User: The target is a DUF4325 domain-containing protein from Lactococcus: MRIILNFDKTTSRLAGNPYGKEVYHSQVEDKYINYSEPLTVVFPDNIKKVASSFVQGFFTVLVSKIGYEGIEEKVTIEAGSPKIAEDILGRIR

The starting antibody Fv, numbered sequentially along each chain, is: VH: QVQLQQSGAELARPGASVKLSCKASGYTSTKIRLSWVKQRTGQGLEWIGENDLYYGYTYHNEKFRGKATLTADKSSSTAYVQLSSLTSEDSAVYFCARAYSFIGFAYWGQGTLVTVSA VL: DVLMTQTPLSLPVSLGDQASISCRSSQSLENIFGVTKLEWYLQKPGQSPKLLIYKVSNRASGVPDRFSGSGSGTDFTLKISRVEAEDLGVYYCFQGVQKPYTFGGGTKLEIK

Modelled complex:
Amino acid sequence: MRIILNFDKTTSRLAGNPYGKEVYHSQVEDKYINYSEPLTVVFPDNIKKVASSFVQGFFTVLVSKIGYEGIEEKVTIEAGSPKIAEDILGRIR
Amino acid sequence: QVQLQQSGAELARPGASVKLSCKASGYTSTKIRLSWVKQRTGQGLEWIGENDLYYGYTYHNEKFRGKATLTADKSSSTAYVQLSSLTSEDSAVYFCARAYSFIGFAYWGQGTLVTVSA
Amino acid sequence: DVLMTQTPLSLPVSLGDQASISCRSSQSLENIFGVTKLEWYLQKPGQSPKLLIYKVSNRASGVPDRFSGSGSGTDFTLKISRVEAEDLGVYYCFQGVQKPYTFGGGTKLEIK
Repeated sequence: MRIILNFDKTTSRLAGNPYGKEVYHSQVEDKYINYSEPLTVVFPDNIKKVASSFVQGFFTVLVSKIGYEGIEEKVTIEAGSPKIAEDILGRIR
Repeated sequence: QVQLQQSGAELARPGASVKLSCKASGYTSTKIRLSWVKQRTGQGLEWIGENDLYYGYTYHNEKFRGKATLTADKSSSTAYVQLSSLTSEDSAVYFCARAYSFIGFAYWGQGTLVTVSA
Repeated sequence: DVLMTQTPLSLPVSLGDQASISCRSSQSLENIFGVTKLEWYLQKPGQSPKLLIYKVSNRASGVPDRFSGSGSGTDFTLKISRVEAEDLGVYYCFQGVQKPYTFGGGTKLEIK
């Protein structure tokens, strides 16, 4: 399953645990219900930086459902560059 | 079965460069992260850095800036460390290890001995 | 960088003794989900390091139950309930939470 996250086009930095939770709830939670399937989460090219607080909030529900092992196994991050994608995954680790 | 095969021992003169390799095999997963670890004779372990072969990202420990350069070839599942401007301080065994985010370094290569002598 | 301090540097024992090795970190080893990324490795003479314990207290596959890890915050302990000859070597603690990842200085477990 591939989900392209939607943000205001002027937004370049994502931060805040409550905001991360809100984005997951509104854009992912109702779509990704079969946790045996892989999930690709796409951060649009205008997003240049994602803070640890956002990552914590965004993945809270999914960690509770499939654990870290499940996230590493099932989730792939796509972003404007490989560095941004690795930075996001590195915060979960 | 997961295997990390490292290149053979190196004997080099001061000021030279050597390039060490670590090939990962026995996995079907495309998500491979390989770390490099230095150990001087009778000394402890030092983490040099890692290659993420899936995302194509490399982290260099600042302690080894200018000394160790990490590269990789995703198609062959091979990580490399190049050691430049060699001195006696670079004489060590260099290990590669496969990192898992929740288990740690469960798999290690056999180590590559680098000897720098005049 | 996270400093990892091990004590003792050398731990002489008799076979069958209990052994205890301490590791202290200069800061918390918890990731953003509260998981403590503290690991223990054993390196026997002439061998590559071997993972013993991950996430403070979880034994890696094939590691005997005489090995146990504990701790919280910045203070961690590895215990061996009954030392066997195959347990001799150098033990390292390791943090995997913040790059650069760092090892402790090592504790040599050796016969008296």

Model: The structures and binding outcomes discussed here all come from computational prediction, not measurement.

User: Heavy F102 in CDR-H3 rests against target E69, and light K37 in CDR-L1 hydrogen-bonds to the backbone of target R93. Does the heavy F102R, light K37W mutant lose affinity?

Model: Yes, predicted affinity falls sharply. No reliable pose emerges, so the new contacts are unknown. Losing either the aromatic packing or the lysine's hydrogen bond could be responsible.

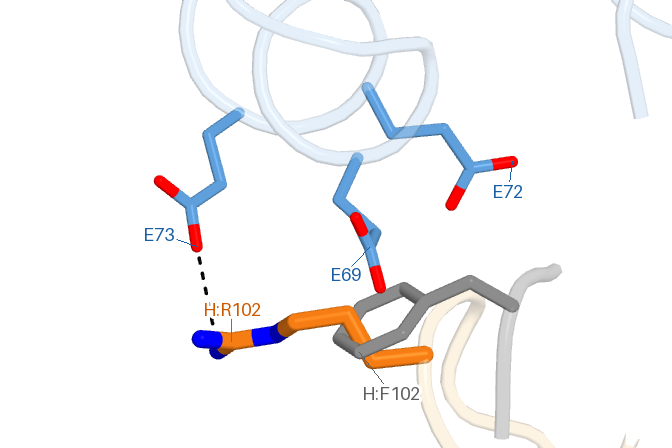
Heavy F102R near target E69, E72 and E73, with the old side chain gray, the new one orange and target residues blue. Only one of the repeated predictions is pictured each time, with dashes for its possible hydrogen bonds; the text goes by what most predictions agree on, which may be fewer bonds.

User: Light N31 in CDR-L1 hydrogen-bonds to the backbone of target I92 and R93. With light N31P, plus heavy F102P beside target E69, would you call the binder stronger or weaker?

Model: Much weaker, by prediction, with no dependable pose. Proline cannot donate hydrogen bonds and constrains the backbone, so either loop might suffer.

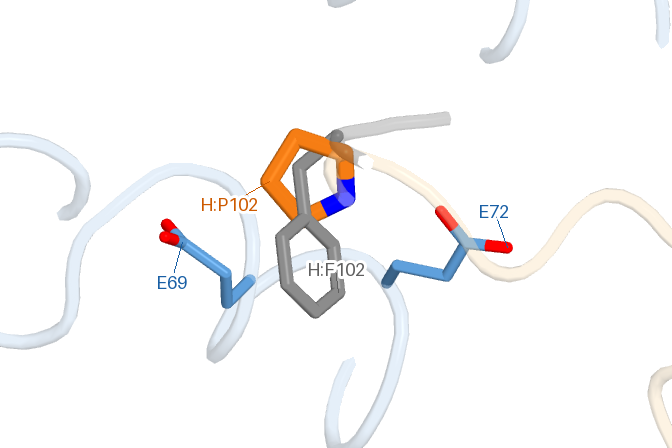
Heavy F102P with target E69 and E72.

User: Light F33, also in CDR-L1, lies against target Q56, F59, V63, Y68 and I92. Would one expect light F33V to bind less well than the parent sequence?

Model: Yes, far weaker binding is predicted, and the model cannot place the antibody confidently. Valine is probably too short to fill this largely hydrophobic patch.

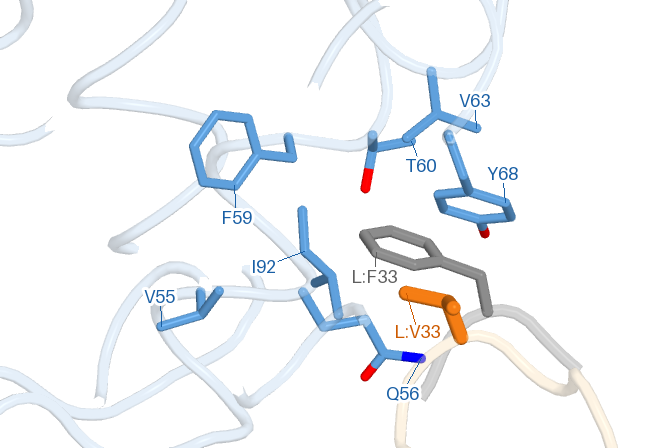
Light F33V among target Q56, F59, V63, Y68 and I92.

User: Heavy Y55 in CDR-H2 hydrogen-bonds to the backbone of target I77 and contacts A85 and L89. Light K99 in CDR-L3 has no lasting contact. Is binding better after heavy Y55I and light K99N, or not?

Model: It is predicted to be worse, and the pose is uncertain. Isoleucine lacks tyrosine's hydroxyl and ring, a plausible cause, though the light mutation may contribute.

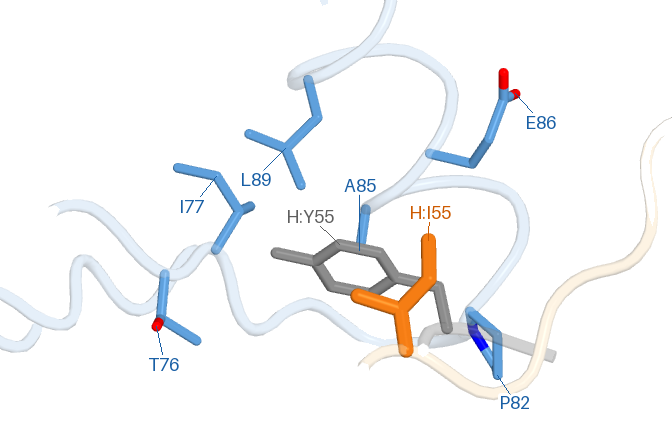
Heavy Y55I near target I77, A85 and L89.

User: Heavy D52 in CDR-H2 forms a salt bridge with target R93 but sits near the like-charged E86. Light T36 in CDR-L1 makes no consistent contact. Would heavy D52N with light T36M disrupt binding?

Model: Yes, modelled binding declines, with no trustworthy pose. Asparagine would remove both the repulsion and the salt bridge, and its effect cannot be separated from the methionine's.

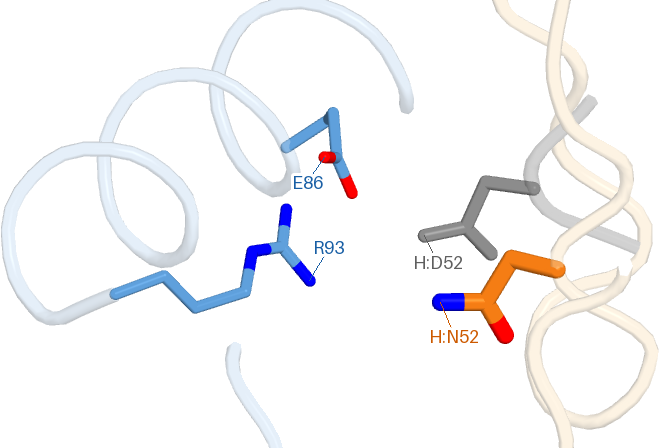
Heavy D52N with target E86 and R93.

User: Heavy Y57 in CDR-H2 leans on target K83 and E86. Heavy S101 in CDR-H3 hydrogen-bonds to target E72 and touches R93. What verdict would you give heavy Y57L with S101G?

Model: Favourable; predicted binding goes up, and this becomes the parent sequence. The leucine keeps the tyrosine's contacts and adds target P82, while the glycine only grazes target E72. Heavy Y55 also reaches target P82, and heavy Y59 gains packing and a hydrogen bond with target E86. Salt bridges from heavy R33 to target E72 and heavy D52 to target R93 disappear. Smaller side chains may let CDR-H2 settle against the target helix, but neither mutation can be credited alone.

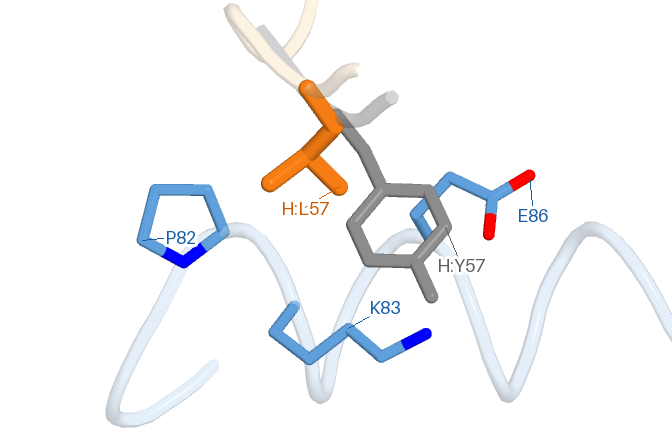
Heavy Y57L beside target P82, K83 and E86.

User: Light F33 now contacts target Q56, F59, V63 and I92, while light K37 just brushes target Y68 and R93. Does the light F33L, K37R mutant lose affinity?

Model: No, it gains predicted affinity, and both mutations are carried forward. The leucine nestles against target F59, Y68 and I92, and the arginine lies along target R93, hydrogen-bonding to its backbone. Light I32 picks up target I92, while heavy L57 leaves target P82. Leucine may offer the reach valine lacks without phenylalanine's bulk, and arginine may reach the backbone more easily than lysine.

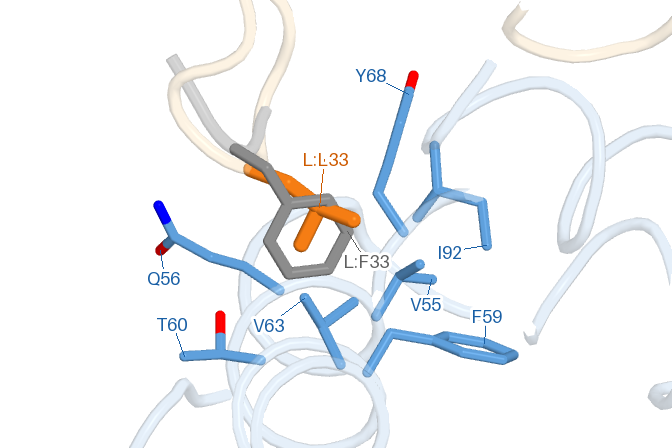
Light F33L among target Q56, F59, V63, Y68 and I92.

User: Light G96 in CDR-L3 has no persistent contact with the target. Would light G96L be expected to make a stronger or weaker binder?

Model: Stronger, the model predicts, so it joins the parent sequence. The leucine only skims target R93, which hardly explains the gain. It might steady the neighbouring loops instead.

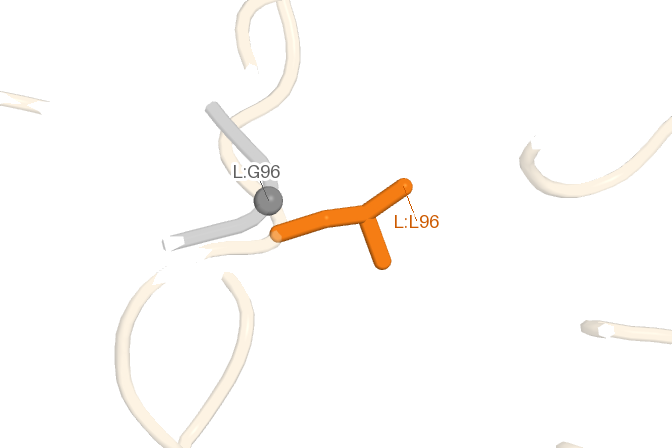
Light G96L, with no target residue close enough to draw.

User: Heavy G101 hardly meets target E72, and light V35 in CDR-L1 rests on target Y68. Would one expect poorer binding from heavy G101V with light V35Y?

Model: Yes, much poorer binding is expected. The valine contacts target E72 and R93, with a backbone hydrogen bond to E72, and the tyrosine covers target V63 and Y68. However, heavy F102 loses target E72, and light L33 trades target F59 for Q56. The added bulk may push these neighbours out of place.

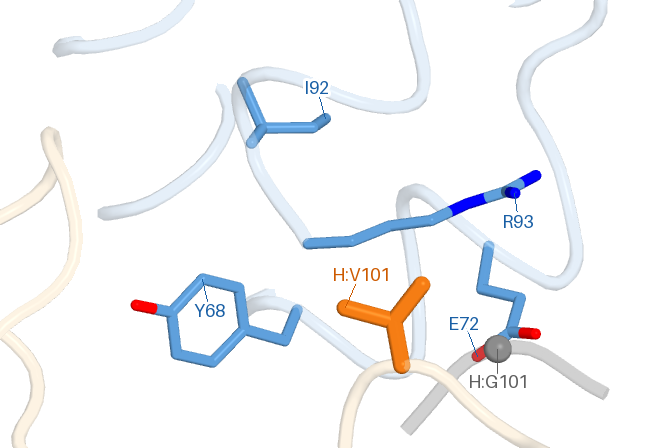
Heavy G101V near target Y68, E72, I92 and R93.

User: Heavy Y55 bonds to the backbone of target I77 and lies against P82, A85 and E86. Heavy Y59 hydrogen-bonds to target K83 and E86. Is binding better after heavy Y55L and Y59V, or not?

Model: No, it is predicted to be far worse, without a credible pose. Neither replacement side chain can hydrogen-bond, so CDR-H2 probably loses its polar anchors, though their separate importance is unresolved.

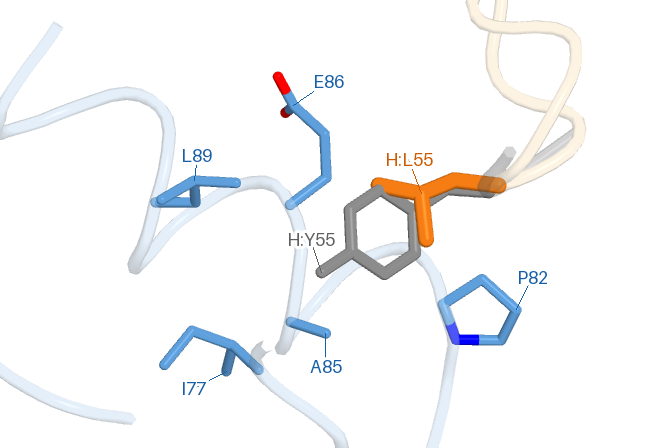
Heavy Y55L laid onto the parent sequence's pose, near target I77, P82, A85 and E86.

User: Light N31 hydrogen-bonds to target Y68 and the backbone of I92 and R93. Light L33 contacts target F59, Y68 and I92. Would light N31Q with L33F disrupt binding?

Model: Yes, severely, in the prediction. The glutamine retains only the bond to target R93. The phenylalanine gains target Q56 and V63 but loses I92, and light I32 loses its backbone bond to target Q56. The longer amide may fit this hydrogen-bond network poorly, though the ring could also displace the loop.

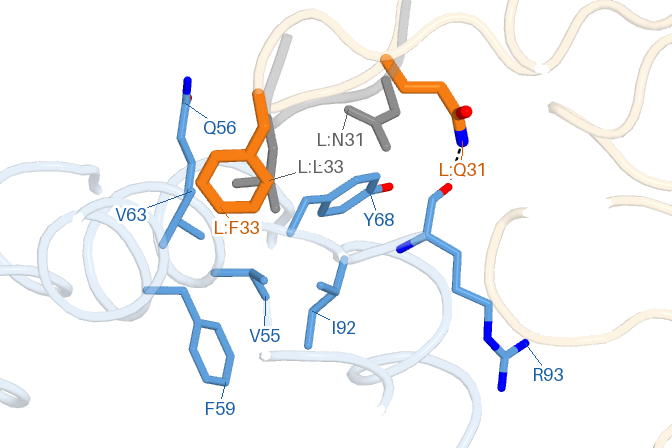
Light L33F and N31Q near target Q56, F59, Y68, I92 and R93.

User: Light I32 touches target V55, Q56, R91 and I92, and its backbone bonds to Q56. What is your verdict on light I32V, again with light L33F in the neighbouring hydrophobic patch?

Model: Unfavourable; computed binding drops steeply. The valine keeps the backbone bond but no longer packs against target V55 or Q56. The phenylalanine adds target Q56 and V63 and gives up Y68. Shortening the isoleucine may leave a gap, although both mutations could matter.

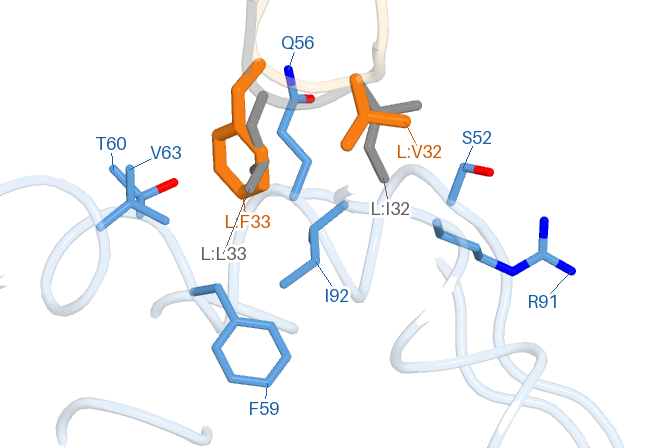
Light L33F and I32V near target Q56, F59, V63, R91 and I92.

User: Heavy D52 remains near target E86, now without its salt bridge, and heavy Y100 in CDR-H3 rests on target E72. Does the heavy D52N, Y100F mutant lose affinity?

Model: No, predicted affinity is about the same, and the parent sequence stays. The asparagine hydrogen-bonds to target E86, but heavy Y59 lets go of that residue, and the phenylalanine makes no stable contact. Heavy K31 gains a bond to target T76, and heavy Y55 reaches target L89. The gains and losses may cancel.

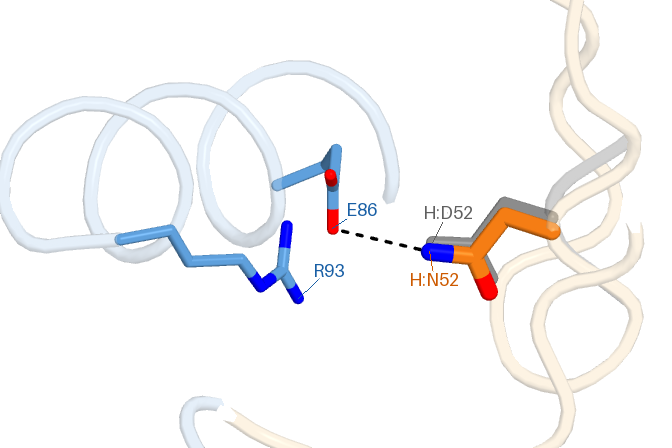
Heavy D52N beside target E86 and R93.

User: Heavy Y55 still bonds to the backbone of target I77 and contacts P82, A85 and E86. Would heavy Y55W be predicted to give a stronger or weaker binder?

Model: A much weaker one is predicted. Tryptophan touches all those residues but loses the hydrogen bond. Heavy Y54 also comes off target T76, and heavy L57 off target K83. Together with the isoleucine and leucine mutants, this suggests the site needs tyrosine's shape and hydroxyl, beyond simple hydrophobic bulk.

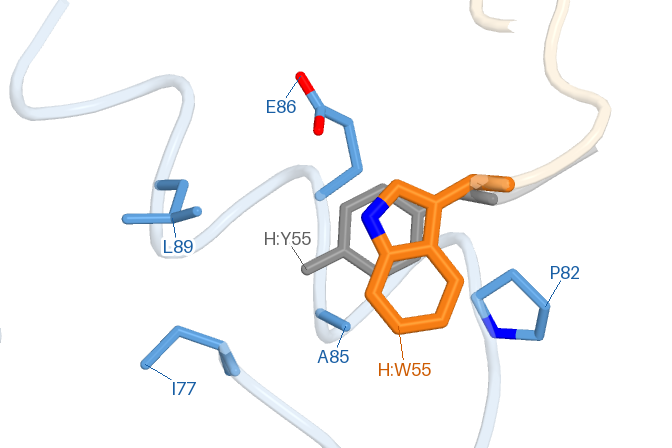
Heavy Y55W with target I77, P82, A85 and E86.

User: Heavy G101 grazes target E72, and light L33 sits against target F59, Y68 and I92. If both are reverted, with heavy G101S and light L33F, is the mutant expected to bind less well than the parent sequence?

Model: Yes, far weaker binding is predicted. The serine hydrogen-bonds to target E72, while the phenylalanine adds target Q56 and V63 and a backbone bond to Y68. Yet light N31 loses its bond to target Y68, and light R37 stops packing against target R93. The new contacts seem to come at the expense of CDR-L1's existing fit.

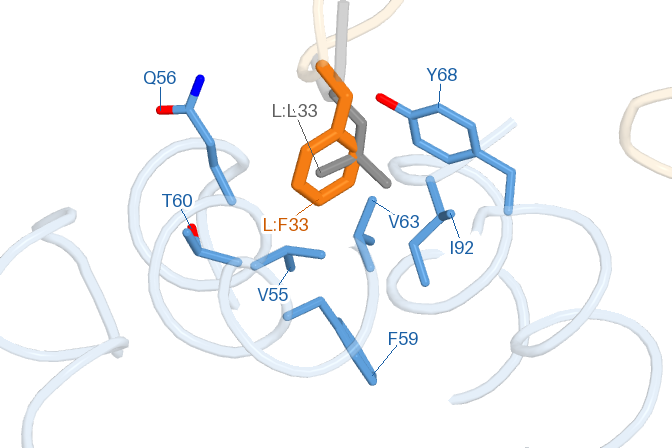
Light L33F among target Q56, F59, V63, Y68 and I92.

User: Take heavy G101 again, just short of target E72, and light I32, against target V55, Q56, R91 and I92. Is binding better after heavy G101Y and light I32L, or not?

Model: No, the prediction is much worse, and no pose is convincing. Tyrosine may be too large for the glycine's space, or leucine's different branching may fit poorly.

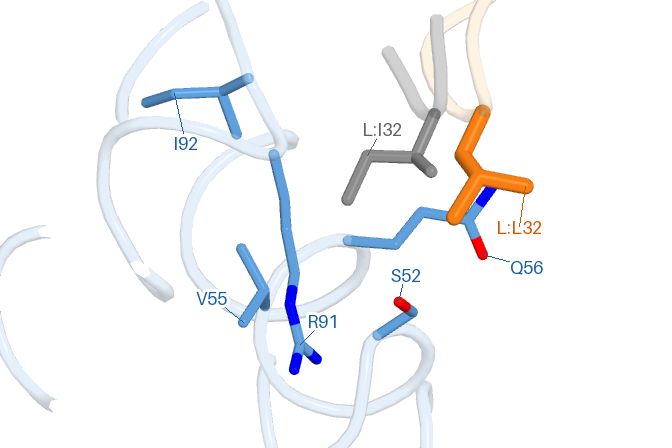
Light I32L laid onto the parent sequence's pose, near target V55, Q56, R91 and I92.

User: Heavy K31 in CDR-H1 hydrogen-bonds to the backbone of target E72 and V75. Would heavy K31Y disrupt binding?

Model: Yes, predicted binding is badly disrupted, leaving no well-defined pose. Lysine's flexible, charged tip can engage several backbone carbonyls, which a rigid tyrosine probably cannot.

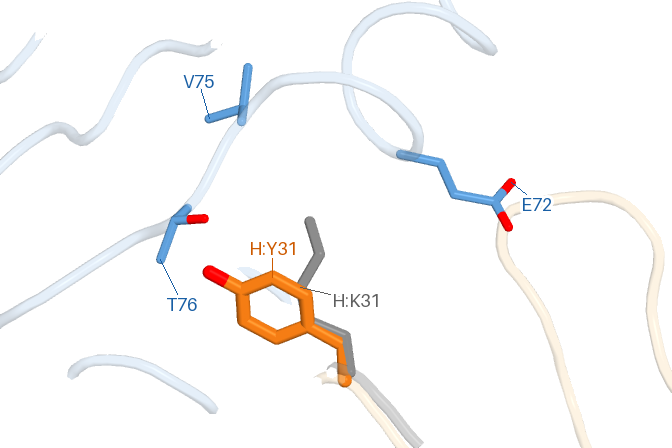
Heavy K31Y laid onto the parent sequence's pose, near target E72, V75 and T76.

User: What verdict would you give light L33F alone, replacing the leucine against target F59, Y68 and I92?

Model: Unfavourable; modelled binding goes down. The ring gains target Q56 and V63 but loses Y68. Light N31 packs against target Y68 and R93, while light K55 leaves target Y68 and heavy Y59 leaves target E86. The larger side chain may shift the whole antibody. This loss is milder than when it is paired with light N31Q, light I32V or heavy G101S, suggesting that each adds its own cost.

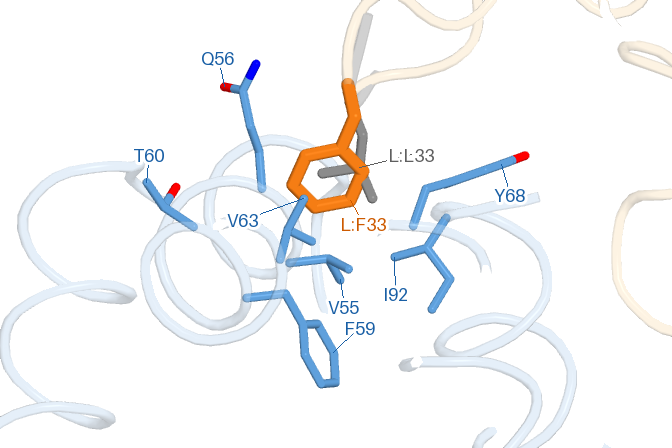
Light L33F with target Q56, F59, V63, Y68 and I92.

User: Which design is best overall, and what does this target want?

Model: The best carries heavy Y57L and S101G with light F33L, K37R and G96L. It has a confidently modelled interface and is predicted to bind far better than the start: VH: QVQLQQSGAELARPGASVKLSCKASGYTSTKIRLSWVKQRTGQGLEWIGENDLYYGLTYHNEKFRGKATLTADKSSSTAYVQLSSLTSEDSAVYFCARAYGFIGFAYWGQGTLVTVSA VL: DVLMTQTPLSLPVSLGDQASISCRSSQSLENILGVTRLEWYLQKPGQSPKLLIYKVSNRASGVPDRFSGSGSGTDFTLKISRVEAEDLGVYYCFQLVQKPYTFGGGTKLEIK

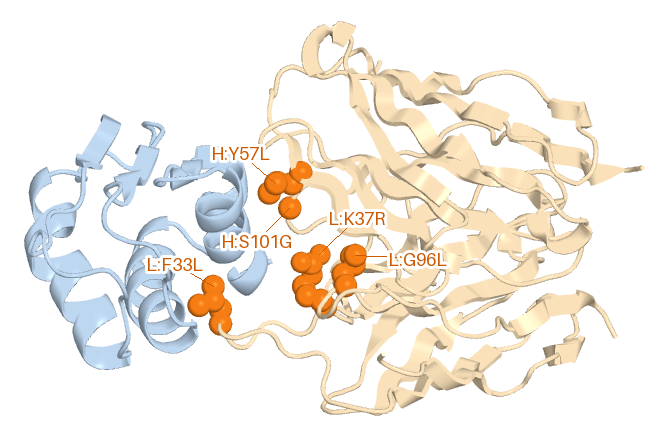
The whole final complex, target pale blue and binder pale orange, with side chains that differ from the start as orange spheres.

In the light chain, the predictions favour medium-sized aliphatic side chains, I32 and L33, against the patch around target V55, F59, Y68 and I92. Beside them, the short amide of light N31 and the long side chain of light R37 hydrogen-bond to the backbone at the target's C-terminus. Leucine is preferred to glycine at light 96, for unclear reasons.

In the heavy chain, they favour K31 and Y55 for hydrogen bonds to the target backbone from E72 to I77. Heavy L57 and Y59 meet target K83 and E86, and the ring of heavy F102 lies across target Y68, E69, I71, E72 and R93. Glycine appears to suit heavy 101, though that position is only ever changed alongside another.

They argue against valine or phenylalanine at light 33, against replacing heavy K31 or Y55 with side chains that lose the backbone bonds, and against adding bulk merely to touch more of the target.